Biochemist: This site on the bacterial type II toxin-antitoxin system HicB family antitoxin mixes hydrophobic strand residues with acidic helices and loops. How does a minibinder cover the greasy parts without stranding charges and backbone groups away from water?

The target is: MRYPIAIEPGTDGSAYGVIVPDLPGCFSAGNTLDEAVANAEEAILLFLEDAIEEGTMPPAASTLEALRSRADFSGWTWALANVDLAKLSTKAVRVNITVPDRLLTAIDSYAERHGETRSGFLTRAAMEAMRAA

The starting binder is: GFSAQIRLRIKEGGKFIAALAAFIDEEKKEIFYFQAGDENAMMERFSSLEELREAAEEFVESLDSEDREEILERVREAIDEAEEELRR

The two are predicted to dock like this:
């Protein structure tokens, strides 16, 4: 999963500030560019963990083109932060549920076509439904 | 890294209200201050905790929230904790 990040360049030994425009309140900083990017990836993971714990779907990532047209980051450097959802620290809980058999077959077929497990599909679909509230 | 950090995300009924963050480098006398509320996120650089306090409190005063007083206390406590951490 990739999110655009806006990096305020460091000058004269100054560190770098980072904003993740699609994720409200997701901030980081670093003493080097590499550190600023790494810290941004960690900040994004923390944001996503909080969203999952609250049962909300994180915002979809914008395109770089859409974000670069905004005047509020004029002169900032843009990068893509790559975040591995497998690194989320939230614990999975085993649950038993009852689902209509034809719907379950449709879920499994859909998940397989999209490279998801049954559990992965249900988790994503639930977060999407809760975000629309 | 940084000598101290502040990270606050404020929600009411599960909805995002505001966020503040500060990353403090005591050796370089640099503070990276971030805020986000109803408007897009912004960043400022400060050289003192006094500037940080003024900016954070002004931001909280601007929030459209019935809990501004509680939020302000949380922000003040976070800054006080960071200041105490810097003395170590």
């Amino acid at each position: 999963m990739r999110y655009p990040i806006a990096i305020e360049p460091g000058t004269d030994g100054s560190a770098y500030g980072v904003i993740v425009p699609d994720l409200p309140g997701c901030f980081s900083a670093g003493n080097t560019l590499d550190e600023a990017v790494a810290n941004a990836e960690e900040a994004i993971l923390l944001f996503l963990e909080d969203a999952i714990e609250e049962g909300t779907m994180p915002p979809a990532a914008s395109t770089l083109e859409a974000l670069r047209s905004r005047a509020d980051f004029s002169g900032w450097t843009w990068a893509l932060a790559n975040v591995d959802l497998a690194k989320l620290s939230t614990k999975a809980v085993r649950v038993n549920i009852t689902v209509p058999d034809r719907l379950l077959t449709a879920i499994d077929s859909y998940a397989e076509r999209h490279g998801e497990t049954r559990s992965g599909f249900l988790t994503r679909a639930a977060m999407e439904a809760m975000r629309a509230a | 890294g940084f000598s101290a950090q502040i990270r606050l995300r404020i929600k009411e009924g599960g909805k995002f209200i505001a966020a503040l963050a500060a990353f403090i480098d005591e050796e370089k006398k640099e503070i990276f201050y971030f805020q986000a509320g109803d408007e897009n996120a912004m960043m400022e650089r400060f050289s003192s905790l006094e500037e940080l306090r003024e900016a954070a409190e002004e931001f909280v005063e601007s929030l459209d929230s019935e809990d501004r007083e509680e939020i302000l206390e949380r922000v003040r406590e976070a800054i006080d904790e960071a200041e105490e951490e810097l003395r170590r």

Structural biologist: We can compare each variant with the template, meaning the best design so far. All structures and binding effects here are computed rather than measured, and may be mistaken.

Biochemist: What happens with Ala19Ile, Phe23Arg and Glu30Met in the binder?

Structural biologist: Predicted affinity decreases sharply, and no reliable pose emerges. On the template's second strand, Ala19 lies against target Gly25, and Phe23 covers target Phe27, Ser28 and Ala29. On the third, Glu30 hydrogen-bonds to target Ser14. Crowding, a misplaced charge or the lost bond could each contribute.

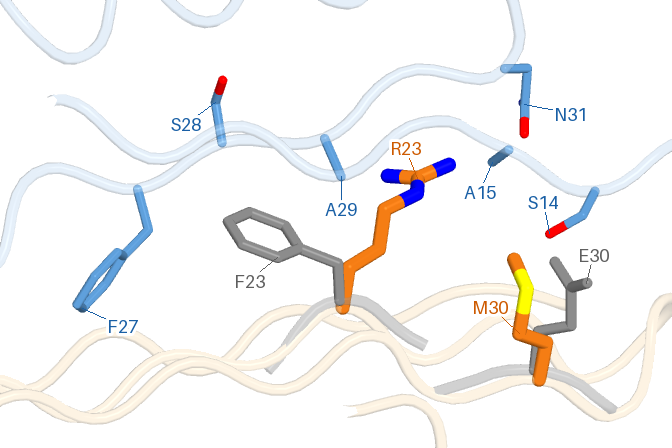
Phe23Arg and Glu30Met are overlaid on the template pose near target Ser14 and Phe27, with old side chains gray, new ones orange and target residues blue. Only one of the repeated predictions is pictured each time, with dashes for its possible hydrogen bonds; the description keeps to bonds found in a majority of the models.

Biochemist: And Arg9Leu with Asn40Lys?

Structural biologist: There is a large decrease in predicted affinity, with no dependable pose. Leucine cannot keep the first strand's salt bridge from Arg9 to target Asp50. Loop residue Asn40 hydrogen-bonds to target Arg70 and Asp72, and lysine might repel that arginine.

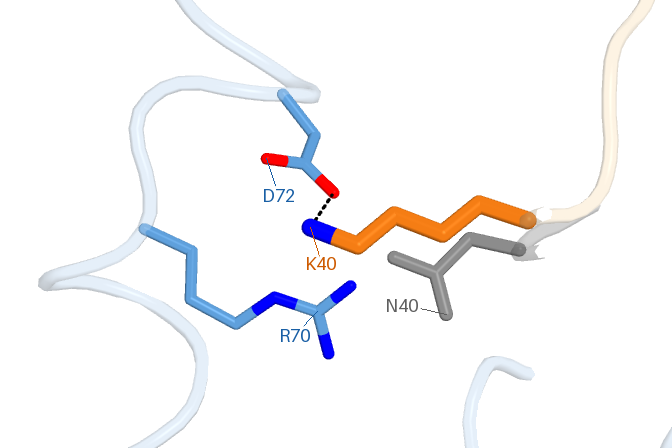
Asn40Lys is shown beside target Arg70 and Asp72.

Biochemist: What about Phe2Leu, Ala19Met and Arg45Met?

Structural biologist: Predicted affinity decreases steeply, leaving the binder's placement uncertain. In the template, loop residue Phe2 rests on target Ala15, Ala29 and Gly30. Fourth-strand Arg45 pairs with target Glu8 and hydrogen-bonds to target Ser14 and the Ala15 backbone, polar work that methionine cannot take over.

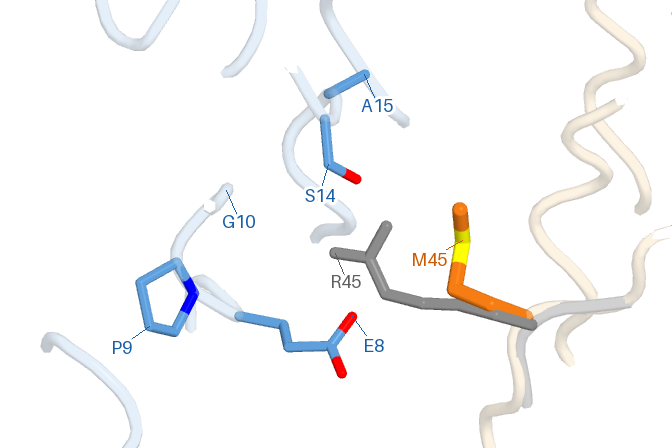
Arg45Met is overlaid on the template pose near target Glu8, Ser14 and Ala15.

Biochemist: How do Phe23His and Phe34Tyr fare?

Structural biologist: They greatly decrease predicted affinity, and no clear pose remains. Both original rings touch target Phe27, and third-strand Phe34 also meets target Gly17 and Ile19. More polar rings may suit this greasy patch poorly.

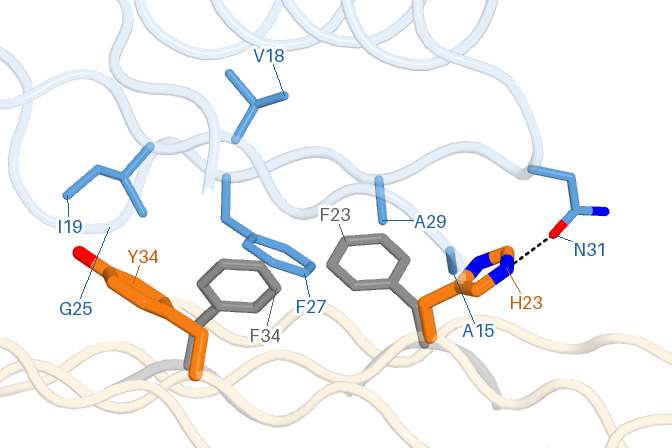
Phe23His and Phe34Tyr appear with target Ile19, Phe27 and Ala29.

Biochemist: What do Glu30Lys and Ala41Gly do?

Structural biologist: Predicted affinity decreases. Lys30 loses the hydrogen bond to target Ser14, while glycine removes a loop methyl group that rests on target Ile19 and Phe27. Binder Arg9 also loses its salt bridge, so the cost may be distributed.

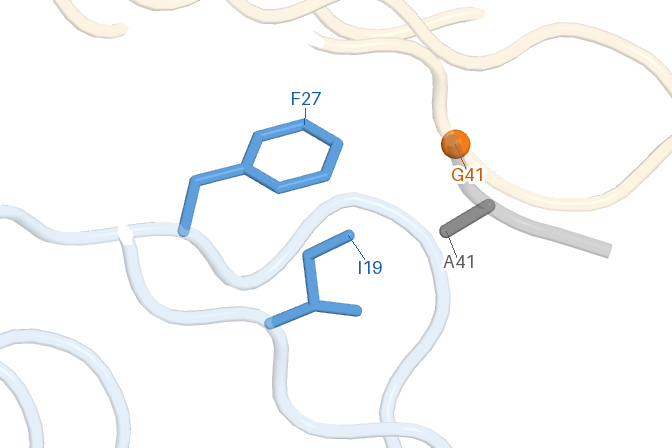
Ala41Gly is shown against target Ile19 and Phe27.

Biochemist: And Phe23Asp, Phe34Val and Gln35Leu?

Structural biologist: Predicted affinity decreases heavily, with no trustworthy pose. Third-strand Gln35 only grazes target Phe27 in the template, so the likelier problem is removing two rings from that patch while bringing in a carboxylate.

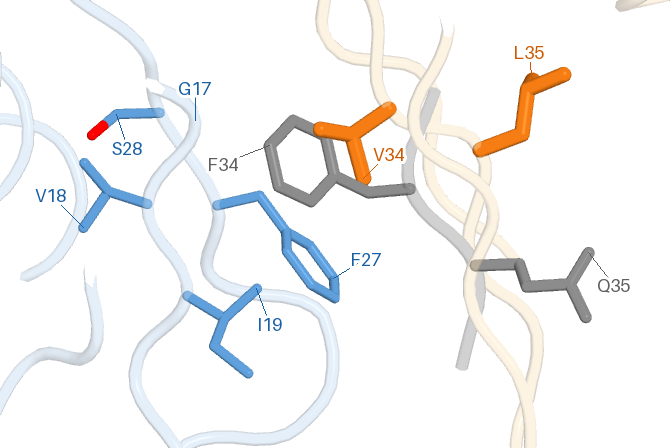
Phe34Val and Gln35Leu appear near target Ile19 and Phe27.

Biochemist: What about Phe2Leu, Arg9Gln and Phe34Val?

Structural biologist: Again predicted affinity decreases greatly, and the pose is unresolved. Two packing rings become smaller side chains, and neutral glutamine cannot form a salt bridge with target Asp50. Their separate costs are unknown.

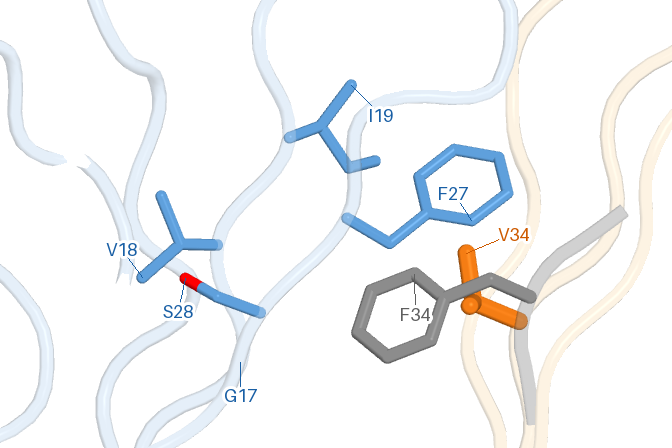
Phe34Val is drawn with target Gly17, Ile19 and Phe27.

Biochemist: How about Phe32Tyr, Ala36Val and Arg45Met?

Structural biologist: The decrease in predicted affinity is large. On the third strand, Tyr32 adds a hydrogen bond to the target's Ala15 backbone, and Val36 settles against target Phe27. Met45, however, holds none of arginine's contacts, and binder Glu30 loses its hydrogen bond. Those losses plausibly outweigh the gains.

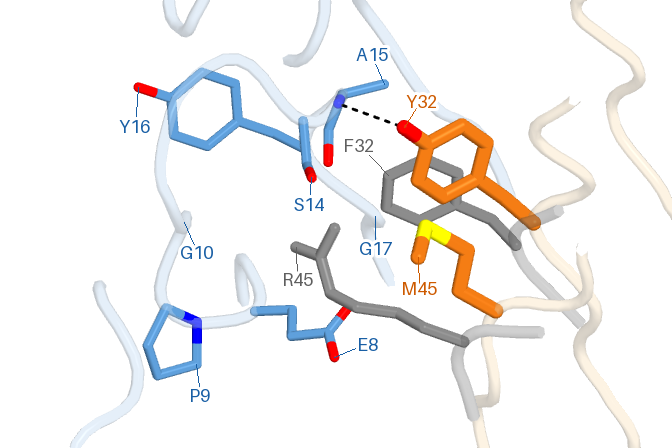
Phe32Tyr and Arg45Met appear beside target Glu8, Ser14 and Ala15.

Biochemist: What happens with Gly13Asp, Glu30Ala and Met43Pro?

Structural biologist: Predicted affinity increases, and this variant becomes the template. Loop residue 43 moves from target Glu8, Gly17 and Trp76 to Ile19 and Phe27, a reasonable home for proline's nonpolar ring. The pose shifts: binder Phe32 leaves target Ala15, binder Ile31 takes its place, and binder Tyr33 hydrogen-bonds to target Glu8. Neither Asp13 nor Ala30 makes lasting contact, but either could influence the shift, so no single change gets the credit.

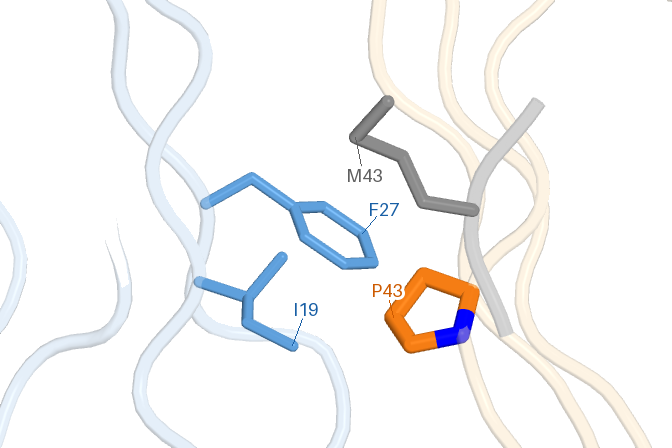
Met43Pro is shown near target Ile19 and Phe27, with the old binder overlaid on the new pose.

Biochemist: From there, what about Ala21Val, Phe23Asn and Met42Tyr?

Structural biologist: Predicted affinity decreases sharply. Second-strand Val21 still meets target Phe27, but Asn23 retains only target Ala29. Loop residue 42 leaves target Asp72, Phe73 and Trp76 for Ile19. Thinner packing at both places probably matters.

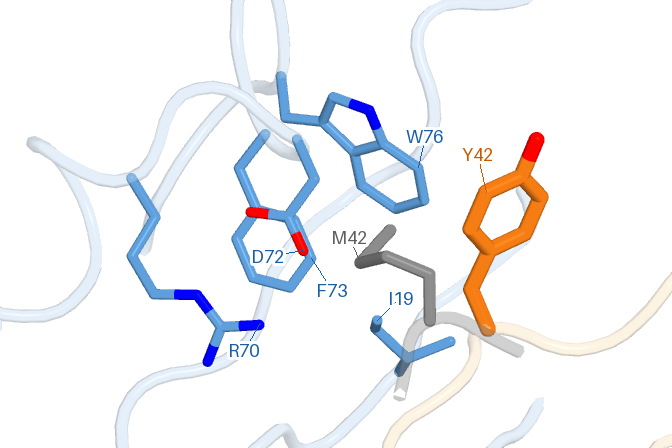
Met42Tyr appears among target Ile19, Asp72, Phe73 and Trp76.

Biochemist: And Phe16Leu, Leu20Asn and Phe23Asn?

Structural biologist: These second-strand changes bring a large decrease in predicted affinity. Leu16 keeps contact with target Pro24, and Asn20 gains a hydrogen bond to the target's Phe27 backbone. Asn23 disengages, though, and binder Lys11 loses its salt bridge to target Glu54. This again suggests that position 23 needs a hydrophobic side chain.

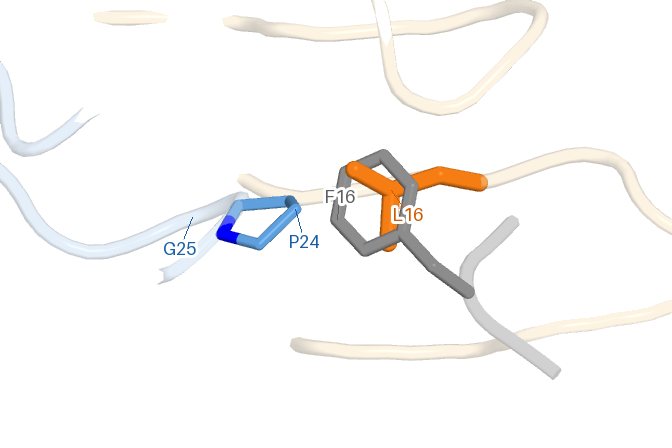
Phe16Leu is drawn beside target Pro24 and Gly25.

Biochemist: What do Arg9Leu, Met42His and Pro43Tyr give?

Structural biologist: Predicted affinity decreases greatly. Tyr43 keeps proline's partners, but Leu9 gives up target Phe47 and Asp50, and His42 lets go of the patch around target Phe73. Those two losses are the likelier causes.

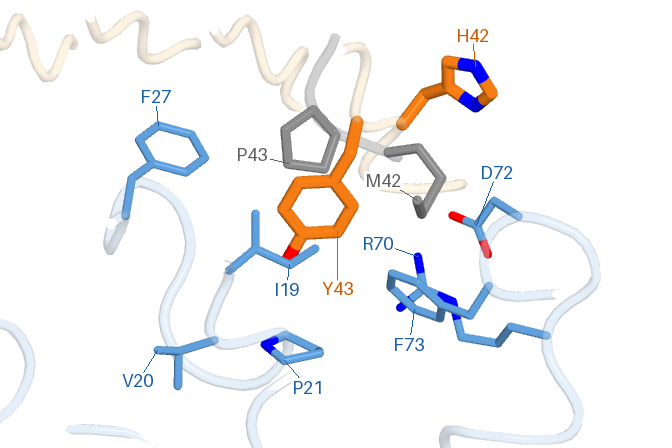
Pro43Tyr and Met42His appear with target Ile19, Phe27 and Phe73.

Biochemist: How does Ala19Leu with Phe23Leu fare?

Structural biologist: It decreases predicted affinity steeply. Leu19 touches target Gly25 and Phe27, as alanine does, while Leu23 holds only target Ser28. Binder Phe16 leaves target Pro24, and binder Tyr33 loses its bond to target Glu8. Extra bulk at 19 may push the sheet away, though this pair cannot establish that.

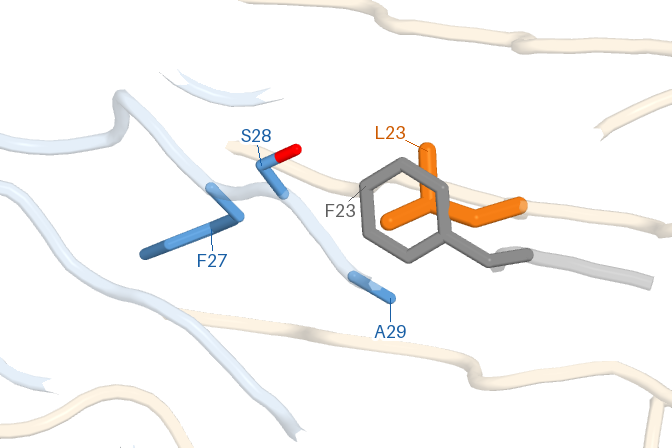
Phe23Leu is shown against target Phe27, Ser28 and Ala29.

Biochemist: And Arg7Asn with Tyr33Lys?

Structural biologist: Predicted affinity is essentially unchanged, so the template stays. First-strand Asn7 loses arginine's hydrogen bond to the target's Phe27 backbone. Lys33 gives up tyrosine's contacts with target Gly17, Val18 and Ile19, but still touches target Phe27 and forms a salt bridge with target Glu8, which may compensate.

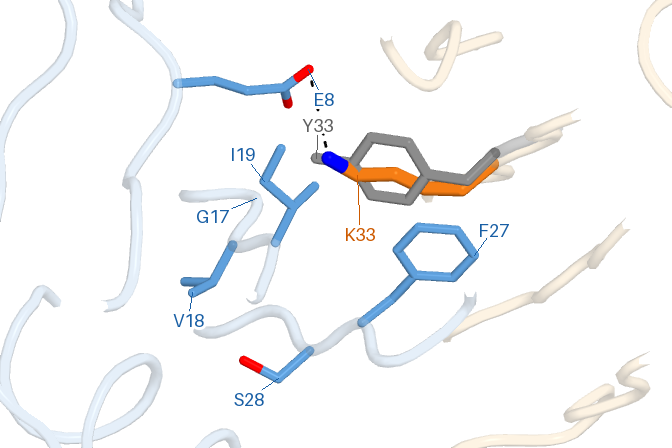
Tyr33Lys appears near target Glu8, Ile19 and Phe27.

Biochemist: What about Lys11His and Gln35Tyr?

Structural biologist: Predicted affinity decreases. First-strand His11 only brushes target Glu54, losing the salt bridge. Tyr35 lies against target Pro24 and Phe27 but forfeits glutamine's hydrogen bond to the target's Gly25 backbone. The added ring apparently does not repay those losses.

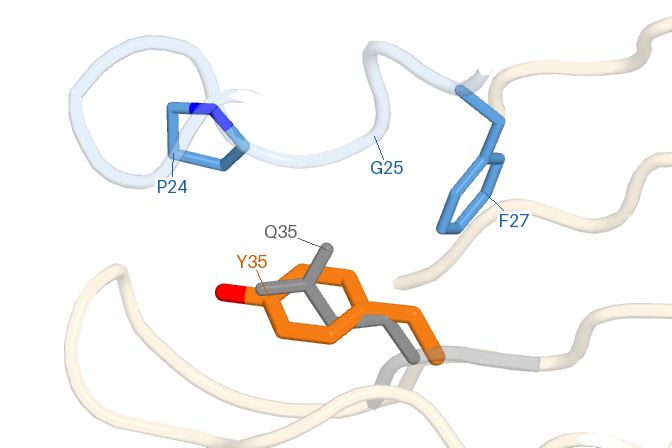
Gln35Tyr is drawn with target Pro24, Gly25 and Phe27.

Biochemist: What follows from Lys11Ser, Ala19His and Arg45Asn?

Structural biologist: Predicted affinity decreases heavily, without a credible pose. The changes remove the positive partners of target Glu54 and Glu8, and put a ring where alanine sits against target Gly25. Any of these could hurt.

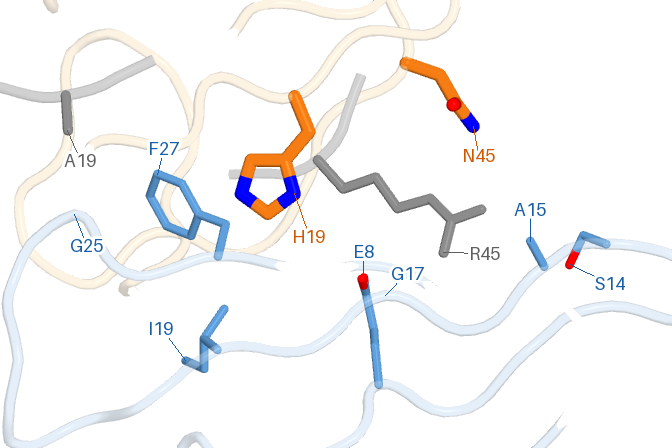
Arg45Asn and Ala19His are overlaid on the template pose near target Glu8, Gly25 and Phe27.

Biochemist: And Lys11Asn, Ala19Ile and Pro43Val?

Structural biologist: Another large decrease in predicted affinity results, with no settled placement. Asn11 lacks the charge to pair with target Glu54, branched Ile19 may crowd target Gly25, and Val43 may loosen a loop that proline constrains.

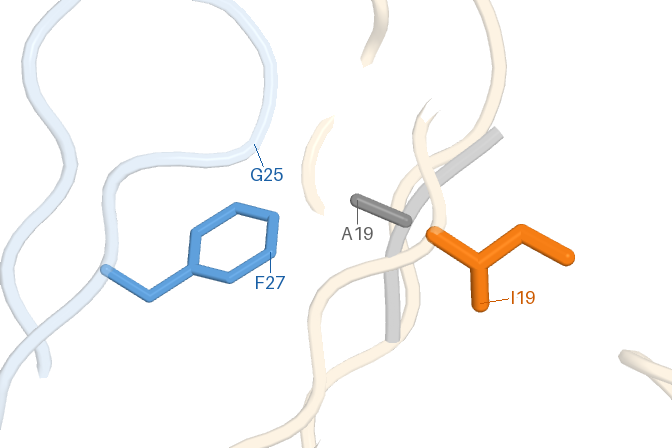
Ala19Ile is overlaid on the template pose beside target Gly25 and Phe27.

Biochemist: How about Phe2Tyr and Ala19Asn?

Structural biologist: Predicted affinity decreases. Tyr2 gains a hydrogen bond to target Asn31, and Asn19 gains one to the target's Gly25 backbone. However, Tyr2 leaves target Ala15, and binder Phe16 and Tyr33 both lose packing. Hydrogen bonds that replace bonds to water may gain too little to cover that.

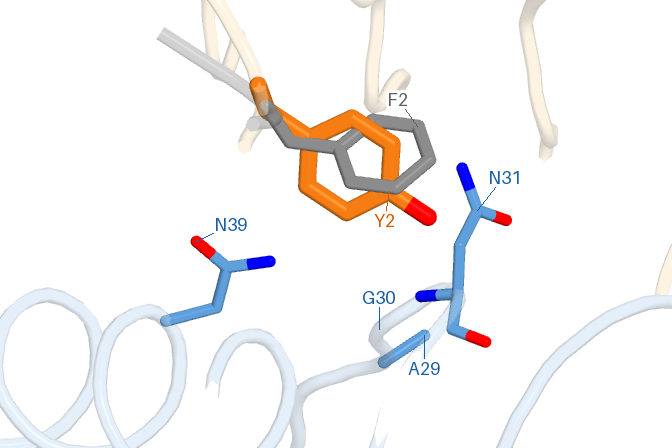
Phe2Tyr appears near target Ala29, Gly30 and Asn31, with the old binder overlaid on the new pose.

Biochemist: What do Phe23Leu and Ile31Val do?

Structural biologist: They increase predicted affinity, and both enter the template. Leu23 keeps phenylalanine's contacts with target Phe27, Ser28 and Ala29. Third-strand residue 31 moves from target Ala15 to Ala29, and binder Gln35 gains packing against target Pro24. Leucine can therefore serve at 23. That casts suspicion on Ala19Leu in the earlier pairing, although Val31 may also help Leu23 fit.

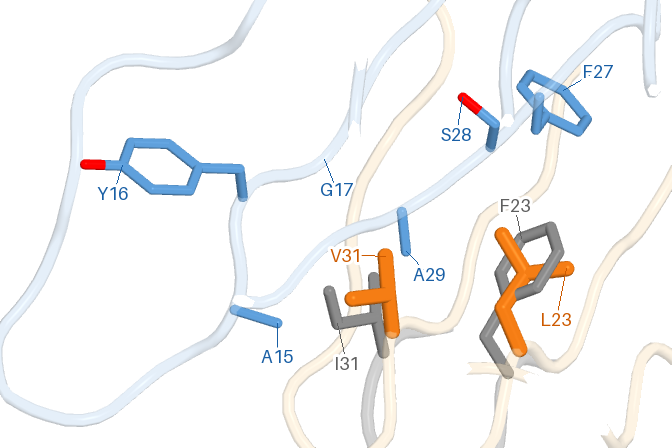
Phe23Leu and Ile31Val are shown with target Ala15, Phe27, Ser28 and Ala29.

Biochemist: Which design is best overall?

Structural biologist: That one, with a large increase in predicted affinity over the start. It carries Gly13Asp, Phe23Leu, Glu30Ala, Ile31Val and Met43Pro.

Its sequence is: GFSAQIRLRIKEDGKFIAALAALIDEEKKAVFYFQAGDENAMPERFSSLEELREAAEEFVESLDSEDREEILERVREAIDEAEEELRR

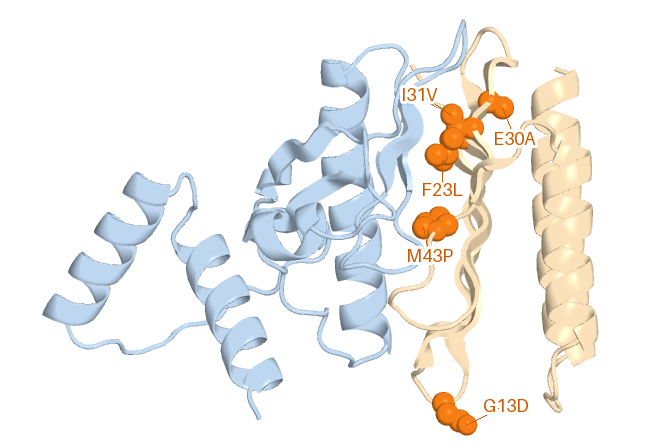
The whole final complex shows the target in pale blue and the binder in pale orange, with side chains that differ from the start as orange spheres.

Biochemist: So what does this target want from a binder?

Structural biologist: The predictions favor close nonpolar cover over target Ile19, Phe27 and Ala29, supplied by binder Phe2, Ala21, Leu23, Val31, Tyr33 and Pro43. Beside that core, they favor a small Ala19 against target Gly25, Gln35 bonding to the same glycine's backbone, and Met42 reaching target Phe73 and Trp76. Around it, positive binder residues Arg9, Lys11 and Arg45 pair with target Asp50, Glu54 and Glu8, respectively.

They disfavor variants that enlarge binder position 19, make 23 polar or remove those salt bridges, and a new hydrogen bond does not reliably offset lost packing. Because the changes come in groups, each single-position preference remains an inference.